The target is a bacterial cupin domain-containing protein, with the sequence: MHYVRIFNDEAGESHFEDVHLAEVVSPPEQGVAELTLSDPVAVDRAIFVSLPGDAQAPDWHTAPRRQFVVVLDGGVRIEVSDGEVRDLPPGSVVLVEDTIGRGHVTEYVAGPRRVMLIPLEADQ

The starting binder is a nanobody, numbered sequentially rather than by an antibody scheme: QVQLQESGGGLVQAGGSLRLSCAASERLWDLFAIGWFRQGPGKEREFAAAILLLFNITYYADSVKGRFTISRDNDKNTVYLQMNSLKPDDTAVYYCAASEDYSFRSPRDPEEYDYWGQGTQVTVSS

Here is the predicted structure of the unmutated complex.
Amino acid sequence: MHYVRIFNDEAGESHFEDVHLAEVVSPPEQGVAELTLSDPVAVDRAIFVSLPGDAQAPDWHTAPRRQFVVVLDGGVRIEVSDGEVRDLPPGSVVLVEDTIGRGHVTEYVAGPRRVMLIPLEADQ
Amino acid sequence: QVQLQESGGGLVQAGGSLRLSCAASERLWDLFAIGWFRQGPGKEREFAAAILLLFNITYYADSVKGRFTISRDNDKNTVYLQMNSLKPDDTAVYYCAASEDYSFRSPRDPEEYDYWGQGTQVTVSS
């Protein structure tokens, strides 16, 4: 299990990181199959968003806060300030933490764009 | 129930800069979008700029792109419009507007915004 992380280094440049979740295997018991679990992540809430269909070509922006973005449909291509580019299709999970500096820029892939935002509890 | 108060307007010479403020009565995290609209003398109200607060995605009218920049201060529940390289055609009353609706379809459409400030006058002299 893993997700993509966008974060700032000490100079404020944004980077991608692949975060591999620590996995706990729950042994099978009567009526319960073996499970592979992550450690829990404390979050504030889940917000389901339909992005506007007439969104113009994106410009560089920072994450407004530390939050997960779960891509439900549409998909996006993101460039970070170090120049790395990634395609994030539906099913992608991204933790955006690049709250300073230049941030990132997003290119929309054709189709509807629906996401779930999950801000981390530590933001408030 | 969102109240918005614009400030920062005034008289400035062409080529100058002003920063407008839009102070909200609620946390920016409880809003979906803030937009800036303007109405010049004898003209219809027109879109200038907007920000989707949960994403920091910004939109600008072609007439202001590259000259105007939206920013925010979450601790002060305030959105700013930095206006550089001002022209006499930028003379207008500037209004900020807010939406709480996550099914929001178009940031450029004033009918998408439910809450409006009283406006602040910007006058750009030649």
């Amino acid at each position: 299990m893993h997700y993509v992380r966008i974060f700032n280094d000490e100079a404020g440049e944004s980077h991608f990181e692949d975060v591999h979740l620590a996995e706990v295997v729950s042994p099978p018991e009567q009526g319960v199959a073996e499970l592979t679990l992550s450690d829990p992540v404390a979050v504030d809430r889940a917000i389901f968003v339909s992005l506007p269909g007439d969104a113009q070509a994106p410009d560089w922006h920072t994450a407004p806060r530390r939050q997960f973005v779960v891509v439900l449909d549409g998909g996006v291509r993101i460039e970070v300030s170090d120049g790395e580019v990634r395609d994030l299709p539906p099913g992608s999970v991204v933790l955006v933490e690049d709250t300073i500096g230049r941030g990132h820029v997003t290119e929309y892939v054709a189709g509807p764009r629906r996401v779930m935002l999950i801000p981390l509890e530590a933001d408030q | 129930q969102v109240q918005l108060q614009e400030s920062g307007g005034g008289l400035v010479q062409a080529g100058g800069s002003l920063r407008l403020s839009c102070a909200a009565s609620e946390r920016l995290w409880d809003l979906f979008a803030i937009g800036w609209f303007r109405q010049g003398p004898g003209k219809e109200r027109e879109f200038a700029a907007a920000i989707l607060l949960l994403f920091n995605i910004t939109y600008y009218a072609d007439s202001v792109k590259g000259r105007f920049t939206i920013s925010r201060d979450n601790d002060k529940n305030t959105v700013y419009l930095q206006m550089n390289s001002l022209k006499p055609d930028d003379t207008a009353v500037y209004y900020c507007a807010a939406s709480e609706d996550y099914s929001f379809r178009s940031p450029r459409d004033p009918e998408e915004y439910d809450y409006w400030g009283q406006g602040t006058q910007v006058t750009v002299s030649s």

The site pairs a hydrophobic patch on the target's strands (I47, V49, L51, V115 and L117) with neighbouring loops, including the stretch from H61 to R65. The binder's CDR2 lays L54 and F55 on the patch and N56 against that stretch, with CDR1 and CDR3 alongside.

All structures are computed, and each change in binding reflects a model's rating of the variant's interface rather than a measurement. Every step makes swaps in the parent, the best binder so far.

## Step 1: CDR1 and CDR3

The D30->N/S106->P/R108->Y mutation is predicted to leave affinity about the same. Binder R108 hydrogen-bonds to target Q56, whereas the tyrosine rests against target A55. Binder position 30 still only grazes target R45, and position 106 loses a faint touch on target D54. Elsewhere, binder F104 reaches target S50 while binder L52 and P107 leave target P52. These exchanges may cancel out, and the parent stays.

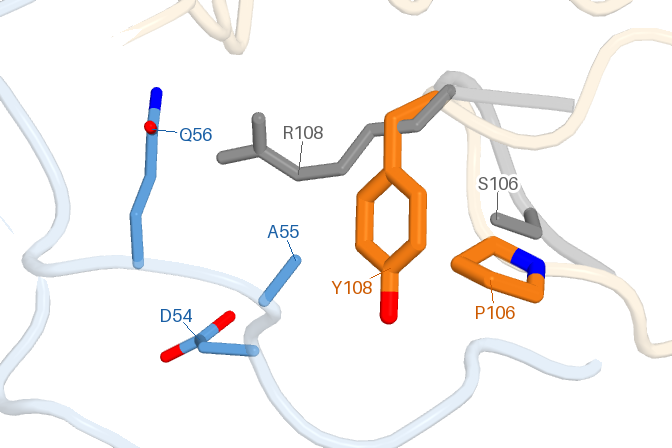
R108->Y and S106->P near target D54, A55 and Q56, with old side chains gray, new ones orange and target residues blue. In every panel, a dashed line is a polar contact in that particular model; only those that persist from model to model count as bonds in the text.

## Step 2: CDR1 and CDR2

With R27->G/N56->D in place, predicted binding falls sharply, and the binder can no longer be placed reliably. Binder N56 sits against target H61 and P64 and hydrogen-bonds to target T62, including its backbone. Aspartate keeps the shape but adds charge and lacks the amide's hydrogen donor. That could outweigh any relief from removing binder R27, which lies near the similarly charged target R45. The parent stays.

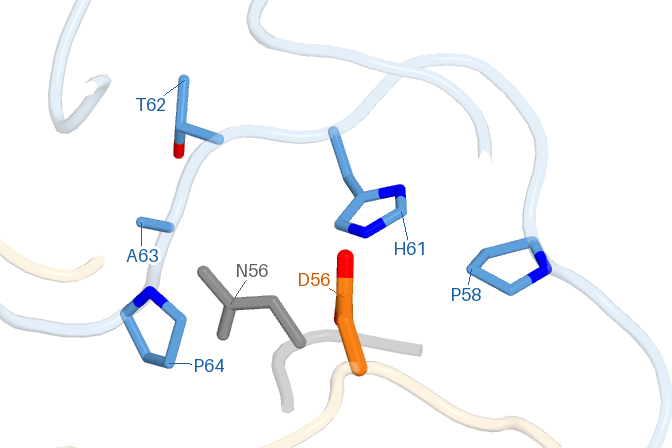
N56->D beside target H61, T62 and P64.

## Step 3: All three CDRs

The binder receives F32->Y/I57->V/R108->E. The predicted outcome is a steep decline, with no dependable pose. Binder F32 touches target V49, where a hydroxyl may be unwelcome, and valine offers target H61 less surface than binder I57 does. Glutamate reverses the charge of the binder residue bonded to target Q56. Any of these could be responsible, and none is kept.

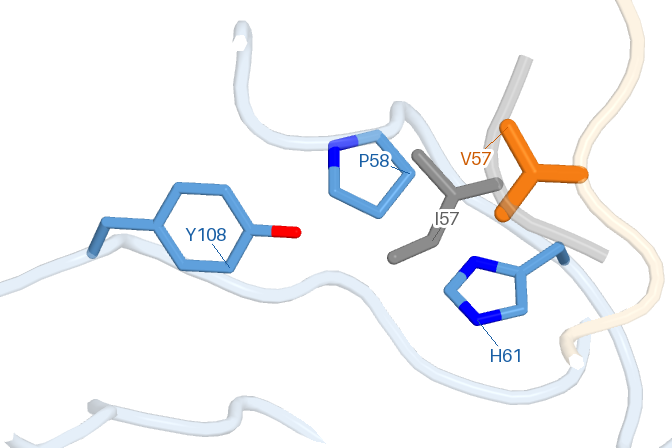
I57->V near target P58, H61 and Y108.

## Step 4: CDR1 and CDR2

Should W29->Y/N56->Y be adopted, the target is expected to be held far more weakly. No credible complex emerges, and the parent stays. Binder W29 covers target P64 and R65, which a smaller ring might do less well. At binder position 56, a bulky ring seems unlikely to reproduce the compact amide's bonds to target T62.

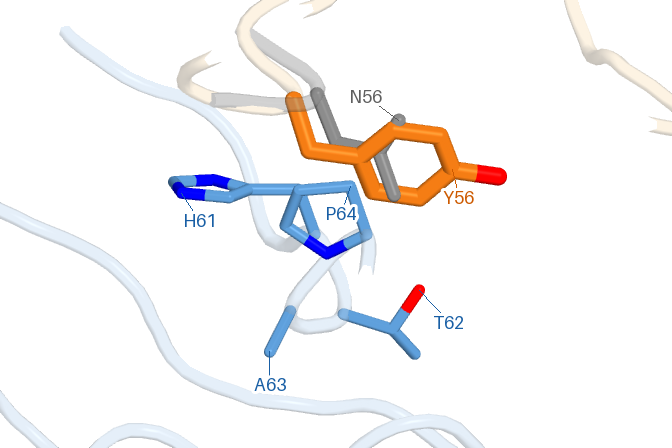
N56->Y, laid onto the parent's pose, beside target H61, T62 and P64.

## Step 5: CDR1 and CDR2

Here R27->A/L54->E/F55->P is examined. Predicted binding is greatly diminished, and the pose becomes uncertain. Binder L54 contacts target I47 and L117 and makes a backbone hydrogen bond to target Q67, while binder F55 lies on target V49, L51, V115 and L117. Glutamate brings charge to this greasy surface, and proline removes the aromatic ring and constrains the backbone. Both seem likelier causes than the loss of binder R27. The parent stays.

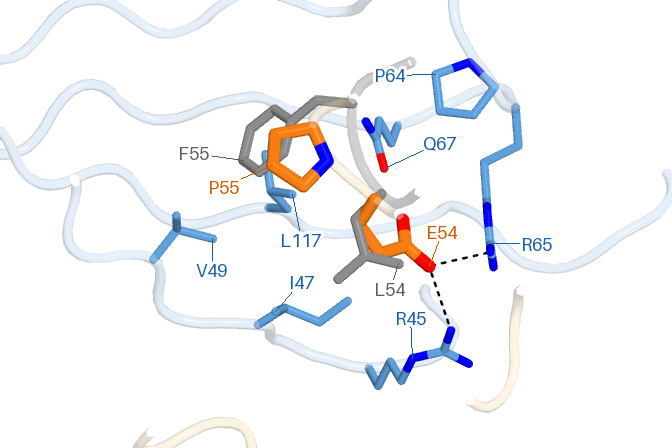
F55->P and L54->E near target I47, V49, Q67 and L117.

## Step 6: CDR2 and CDR3

L54->M/S106->N appears highly detrimental to predicted binding, leaving no trustworthy pose. Methionine is hydrophobic, but its flexible, unbranched chain may fit target I47 and L117 less well than leucine. Binder S106 only brushes target D54, so the parent's contacts do not readily explain so large a loss. Neither swap is kept.

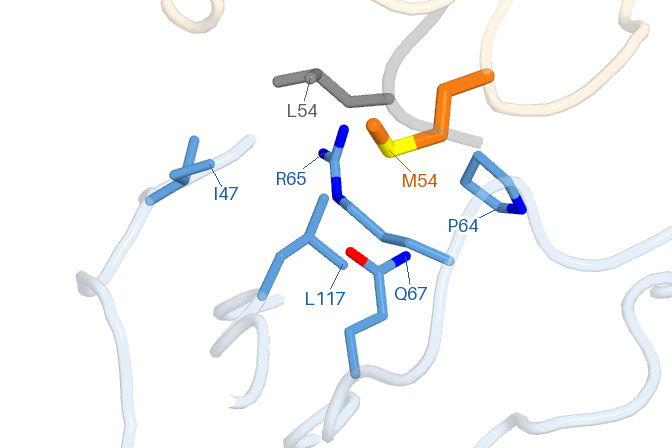
L54->M near target I47, Q67 and L117.

## Step 7: CDR2 and CDR3

The F55->Y/P107->G mutation is predicted to compromise affinity severely, and the binder finds no convincing placement. Tyrosine brings a hydroxyl to the target's hydrophobic patch, where it may lack a partner. Glycine removes the binder ring that meets target P52 and could loosen CDR3. The parent stays.

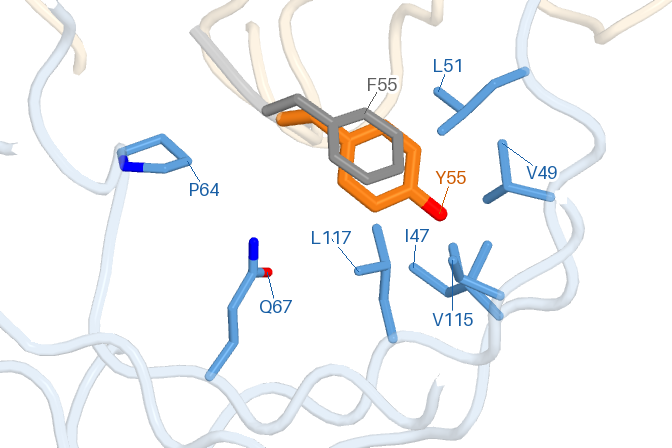
F55->Y, laid onto the parent's pose, near target V49, L51, V115 and L117.

## Step 8: CDR2 and CDR3

With L53->S/Y102->F/P107->F in place, modelled binding drops steeply and the pose is unresolved. In the parent, binder L53 grazes target P64, binder Y102 meets target I47, and binder P107 meets target P52. Phenylalanine preserves the ring at 102, so the more drastic swaps at 53 and 107 may be the trouble, perhaps by reshaping their loops. None is kept.

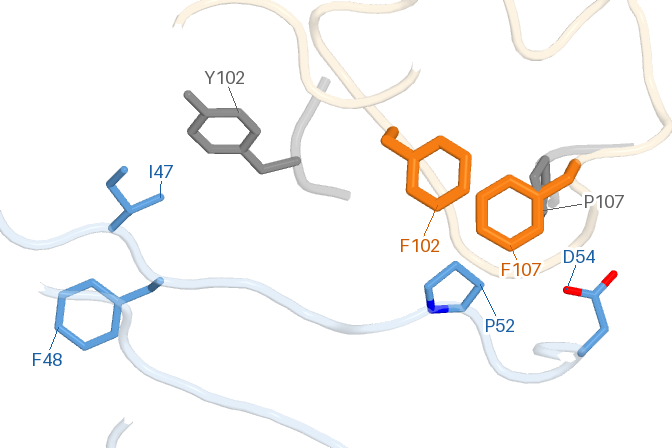
Y102->F and P107->F, laid onto the parent's pose, near target I47 and P52.

## Step 9: CDR3

The change to the binder is S106->G/E112->N. The predicted outcome is essentially no change. Binder position 106 trades a faint contact with target D54 for one with target P52, and position 112 has no lasting contact either way. Binder L52 and P107 again leave target P52, which suggests that those contacts matter little. The parent stays.

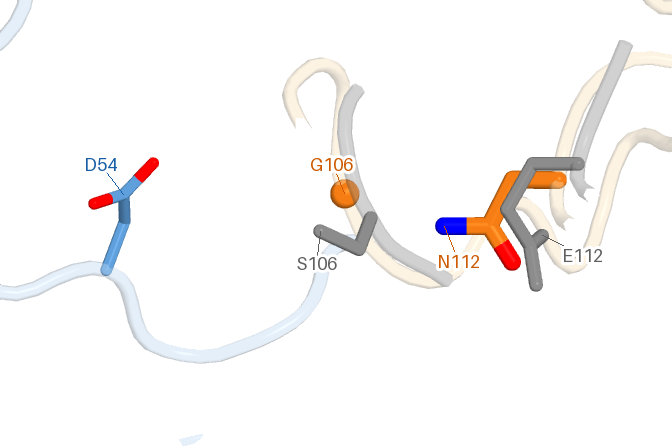
S106->G and E112->N, with target D54.

## Step 10: All three CDRs

Should W29->L/I57->W/S103->N be adopted, the target is expected to be held more tightly. Binder I57 touches only target H61, but the broad tryptophan ring also spreads over target A55, Q56, A57 and P58. Leucine at binder position 29 keeps target R65, leaves P64 and gains D44, R45 and P119. Binder position 103 makes no steady contact before or after.

The pose also shifts. Binder Y59 meets target P58, and the framework engages target P64 through packing by R72 and a hydrogen bond from N74 to its backbone. Binder F32, L52 and F55 lose target V49, P52 and V115, respectively. Wider coverage of the target's loops plausibly explains the gain, though no single swap can be credited. This variant becomes the parent.

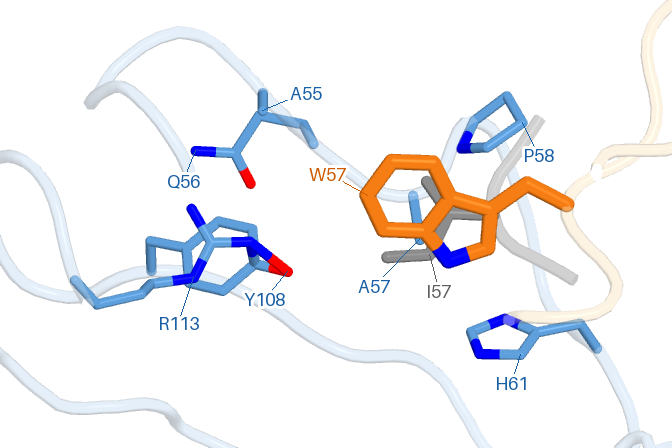
I57->W beside target A55, Q56, A57, P58 and H61.

## Step 11: CDR1 and CDR2

Here D30->Y/L54->I/F55->Y is examined. Predicted binding is strongly diminished. Binder D30 forms a salt bridge with target R45 in the new parent, and tyrosine replaces it with simple packing, while binder L29 loses that arginine. Isoleucine at 54 keeps target Q67 and L117 but loses I47. Tyrosine at 55 still covers target V49, L51 and L117, so any cost there may come from its hydroxyl. The parent stays.

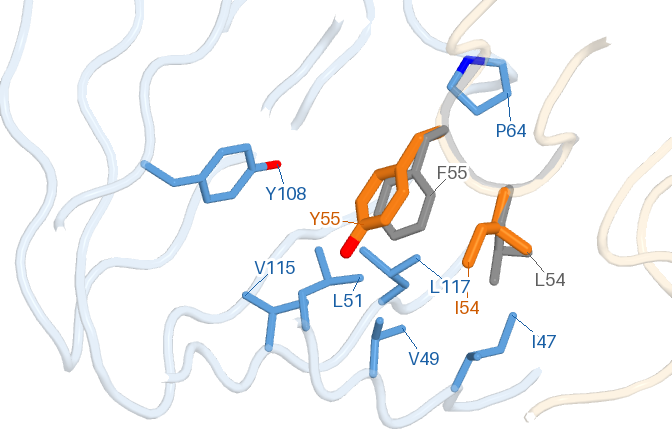
F55->Y and L54->I near target I47, V49, L51 and L117.

## Step 12: CDR2 and CDR3

L54->T/F55->M/Y102->K appears detrimental to predicted binding. Threonine keeps the backbone bond to target Q67 but loses I47 and L117, and methionine only skims the surface that binder F55 covers firmly. Binder W57 also loses target Q56 and A57, and binder Y59 loses target P58. Binder position 102 makes no steady contact in either design, so a poorer CDR2 fit is the likelier cause. The parent stays.

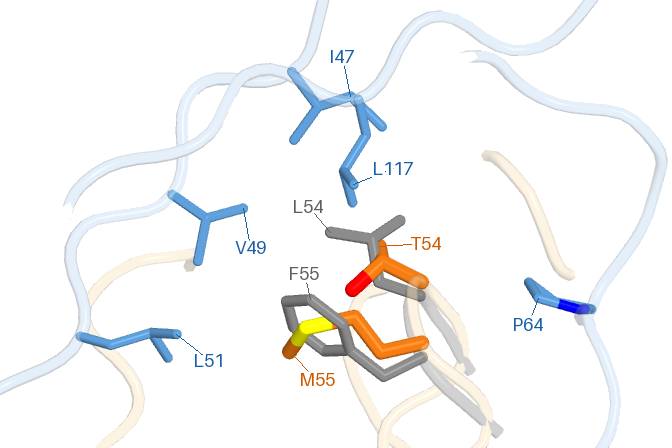
F55->M and L54->T near target I47, V49, L51 and L117.

## Step 13: CDR2

The N56->H/Y59->I mutation is predicted to compromise affinity heavily, with no reliable pose. Histidine can form hydrogen bonds, but its ring may not match the geometry that binder N56 presents to target T62. Isoleucine also removes the binder's aromatic contact with target P58. Neither swap is kept.

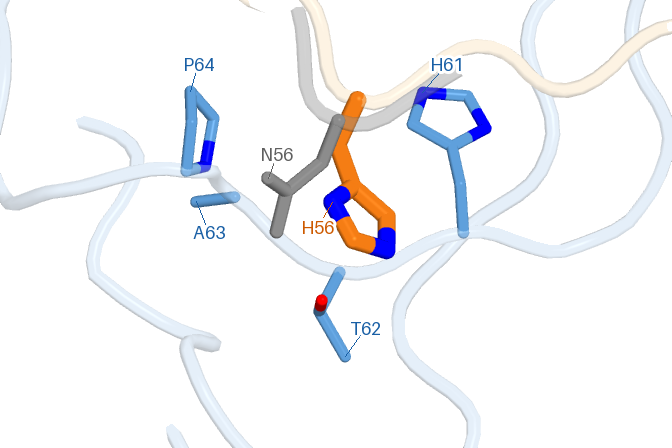
N56->H beside target H61, T62 and P64.

## Step 14: All three CDRs

With I34->M/W57->G/F104->G in place, computed binding falls steeply and the placement becomes doubtful. Glycine strips away the binder ring that spans target A55 to P58 and H61, the most direct explanation. Binder I34 and F104 lack steady target contacts, though they may support their own loops. The parent stays.

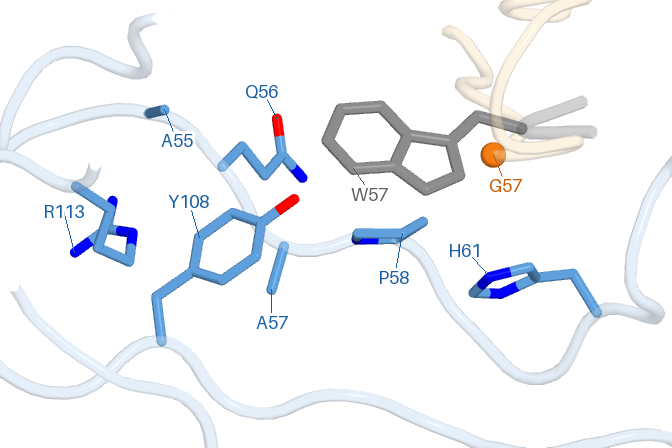
W57->G near target A55, Q56, A57, P58 and H61.

## Step 15: CDR1 and CDR2

The binder receives R27->W/D30->S/N56->L. The predicted outcome is a large decline, without a credible pose. The CDR1 swaps remove the parent's salt bridges from binder R27 to target D44 and from binder D30 to target R45. Leucine is close to asparagine in size, but its side chain cannot hydrogen-bond to target T62. The combined polar losses probably matter, and the parent stays.

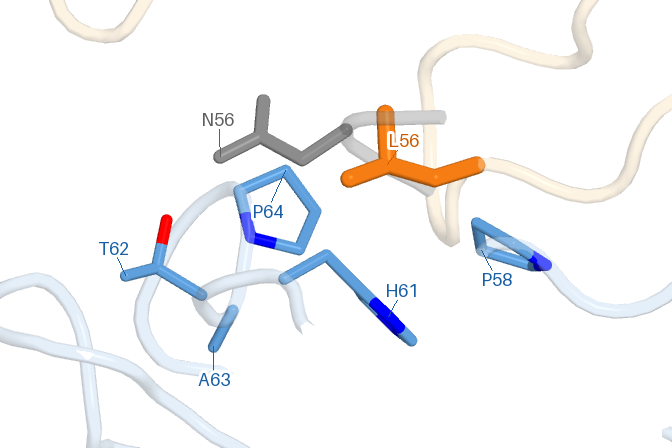
N56->L beside target H61, T62 and P64.

## Step 16: CDR2

Should L52->D/T58->I be adopted, the target is expected to be held more tightly. Binder position 52 has no steady contact before or after, and position 58 only brushes target P58 in both designs. Binder F55, however, regains target V115. The swaps may act indirectly by adjusting how CDR2 sits, and the variant becomes the parent.

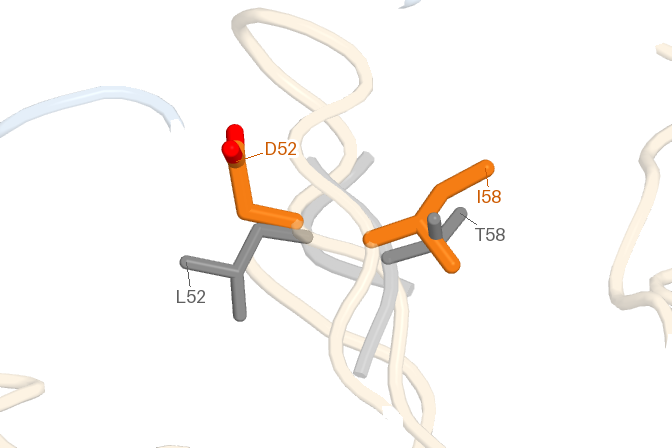
T58->I and L52->D, with no target residue close enough to be drawn.

## Step 17: CDR3

Here Y102->W/E112->D/Y113->F is examined. Predicted binding is enhanced, and all three swaps are kept. None of these binder positions holds a steady target contact before or after, and binder L54 even loses target L117. The contacts do not explain the gain.

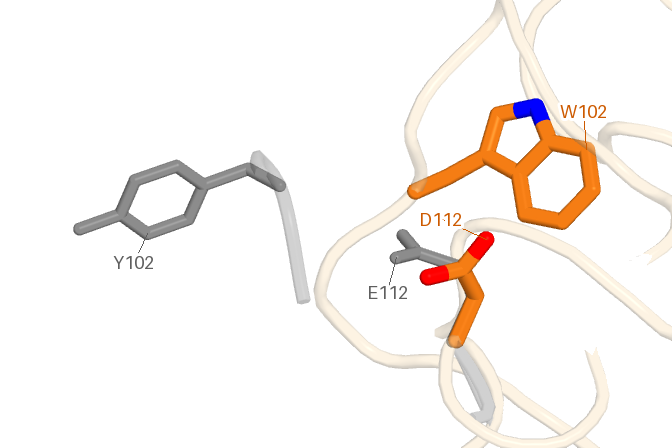
Y102->W and E112->D, with the old binder laid onto the new pose and no target residue close enough to be drawn.

## What the target wants

The best design combines the swaps of steps 10, 16 and 17, and its confidently modelled interface is predicted to bind far better than the start: QVQLQESGGGLVQAGGSLRLSCAASERLLDLFAIGWFRQGPGKEREFAAAIDLLFNWIYYADSVKGRFTISRDNDKNTVYLQMNSLKPDDTAVYYCAASEDWNFRSPRDPEDFDYWGQGTQVTVSS

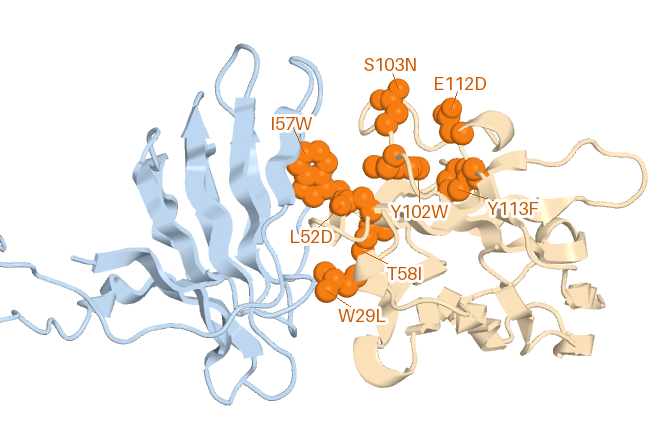
The final complex, with the target pale blue, the binder pale orange and side chains that differ from the start as orange spheres.

The predictions favor an interface centred on the binder's CDR2. They favor phenylalanine at 55 on target V49, L51, V115 and L117, a small neutral amide at 56 bonding to target T62, and a broad tryptophan at 57 across target A55 to P58, H61 and Y108. Binder L53 and L54 add backbone bonds to target R65 and Q67, and binder Y59 covers target P58.

Around this core, the favored binder sets L29 against target D44, R45, R65 and P119, and pairs the acidic D30 with target R45. Its framework R72 and N74 hold target P64, while its F104 meets target L51 and its R105 meets target P52 and D54.

The predictions argue against replacing binder L54, F55 or N56, even conservatively, against shrinking position 57, and against giving up the salt bridge to target R45. Because swaps always come in groups, these are patterns rather than isolated effects. The modelled room for further gains seems to lie in loop positions with little direct target contact.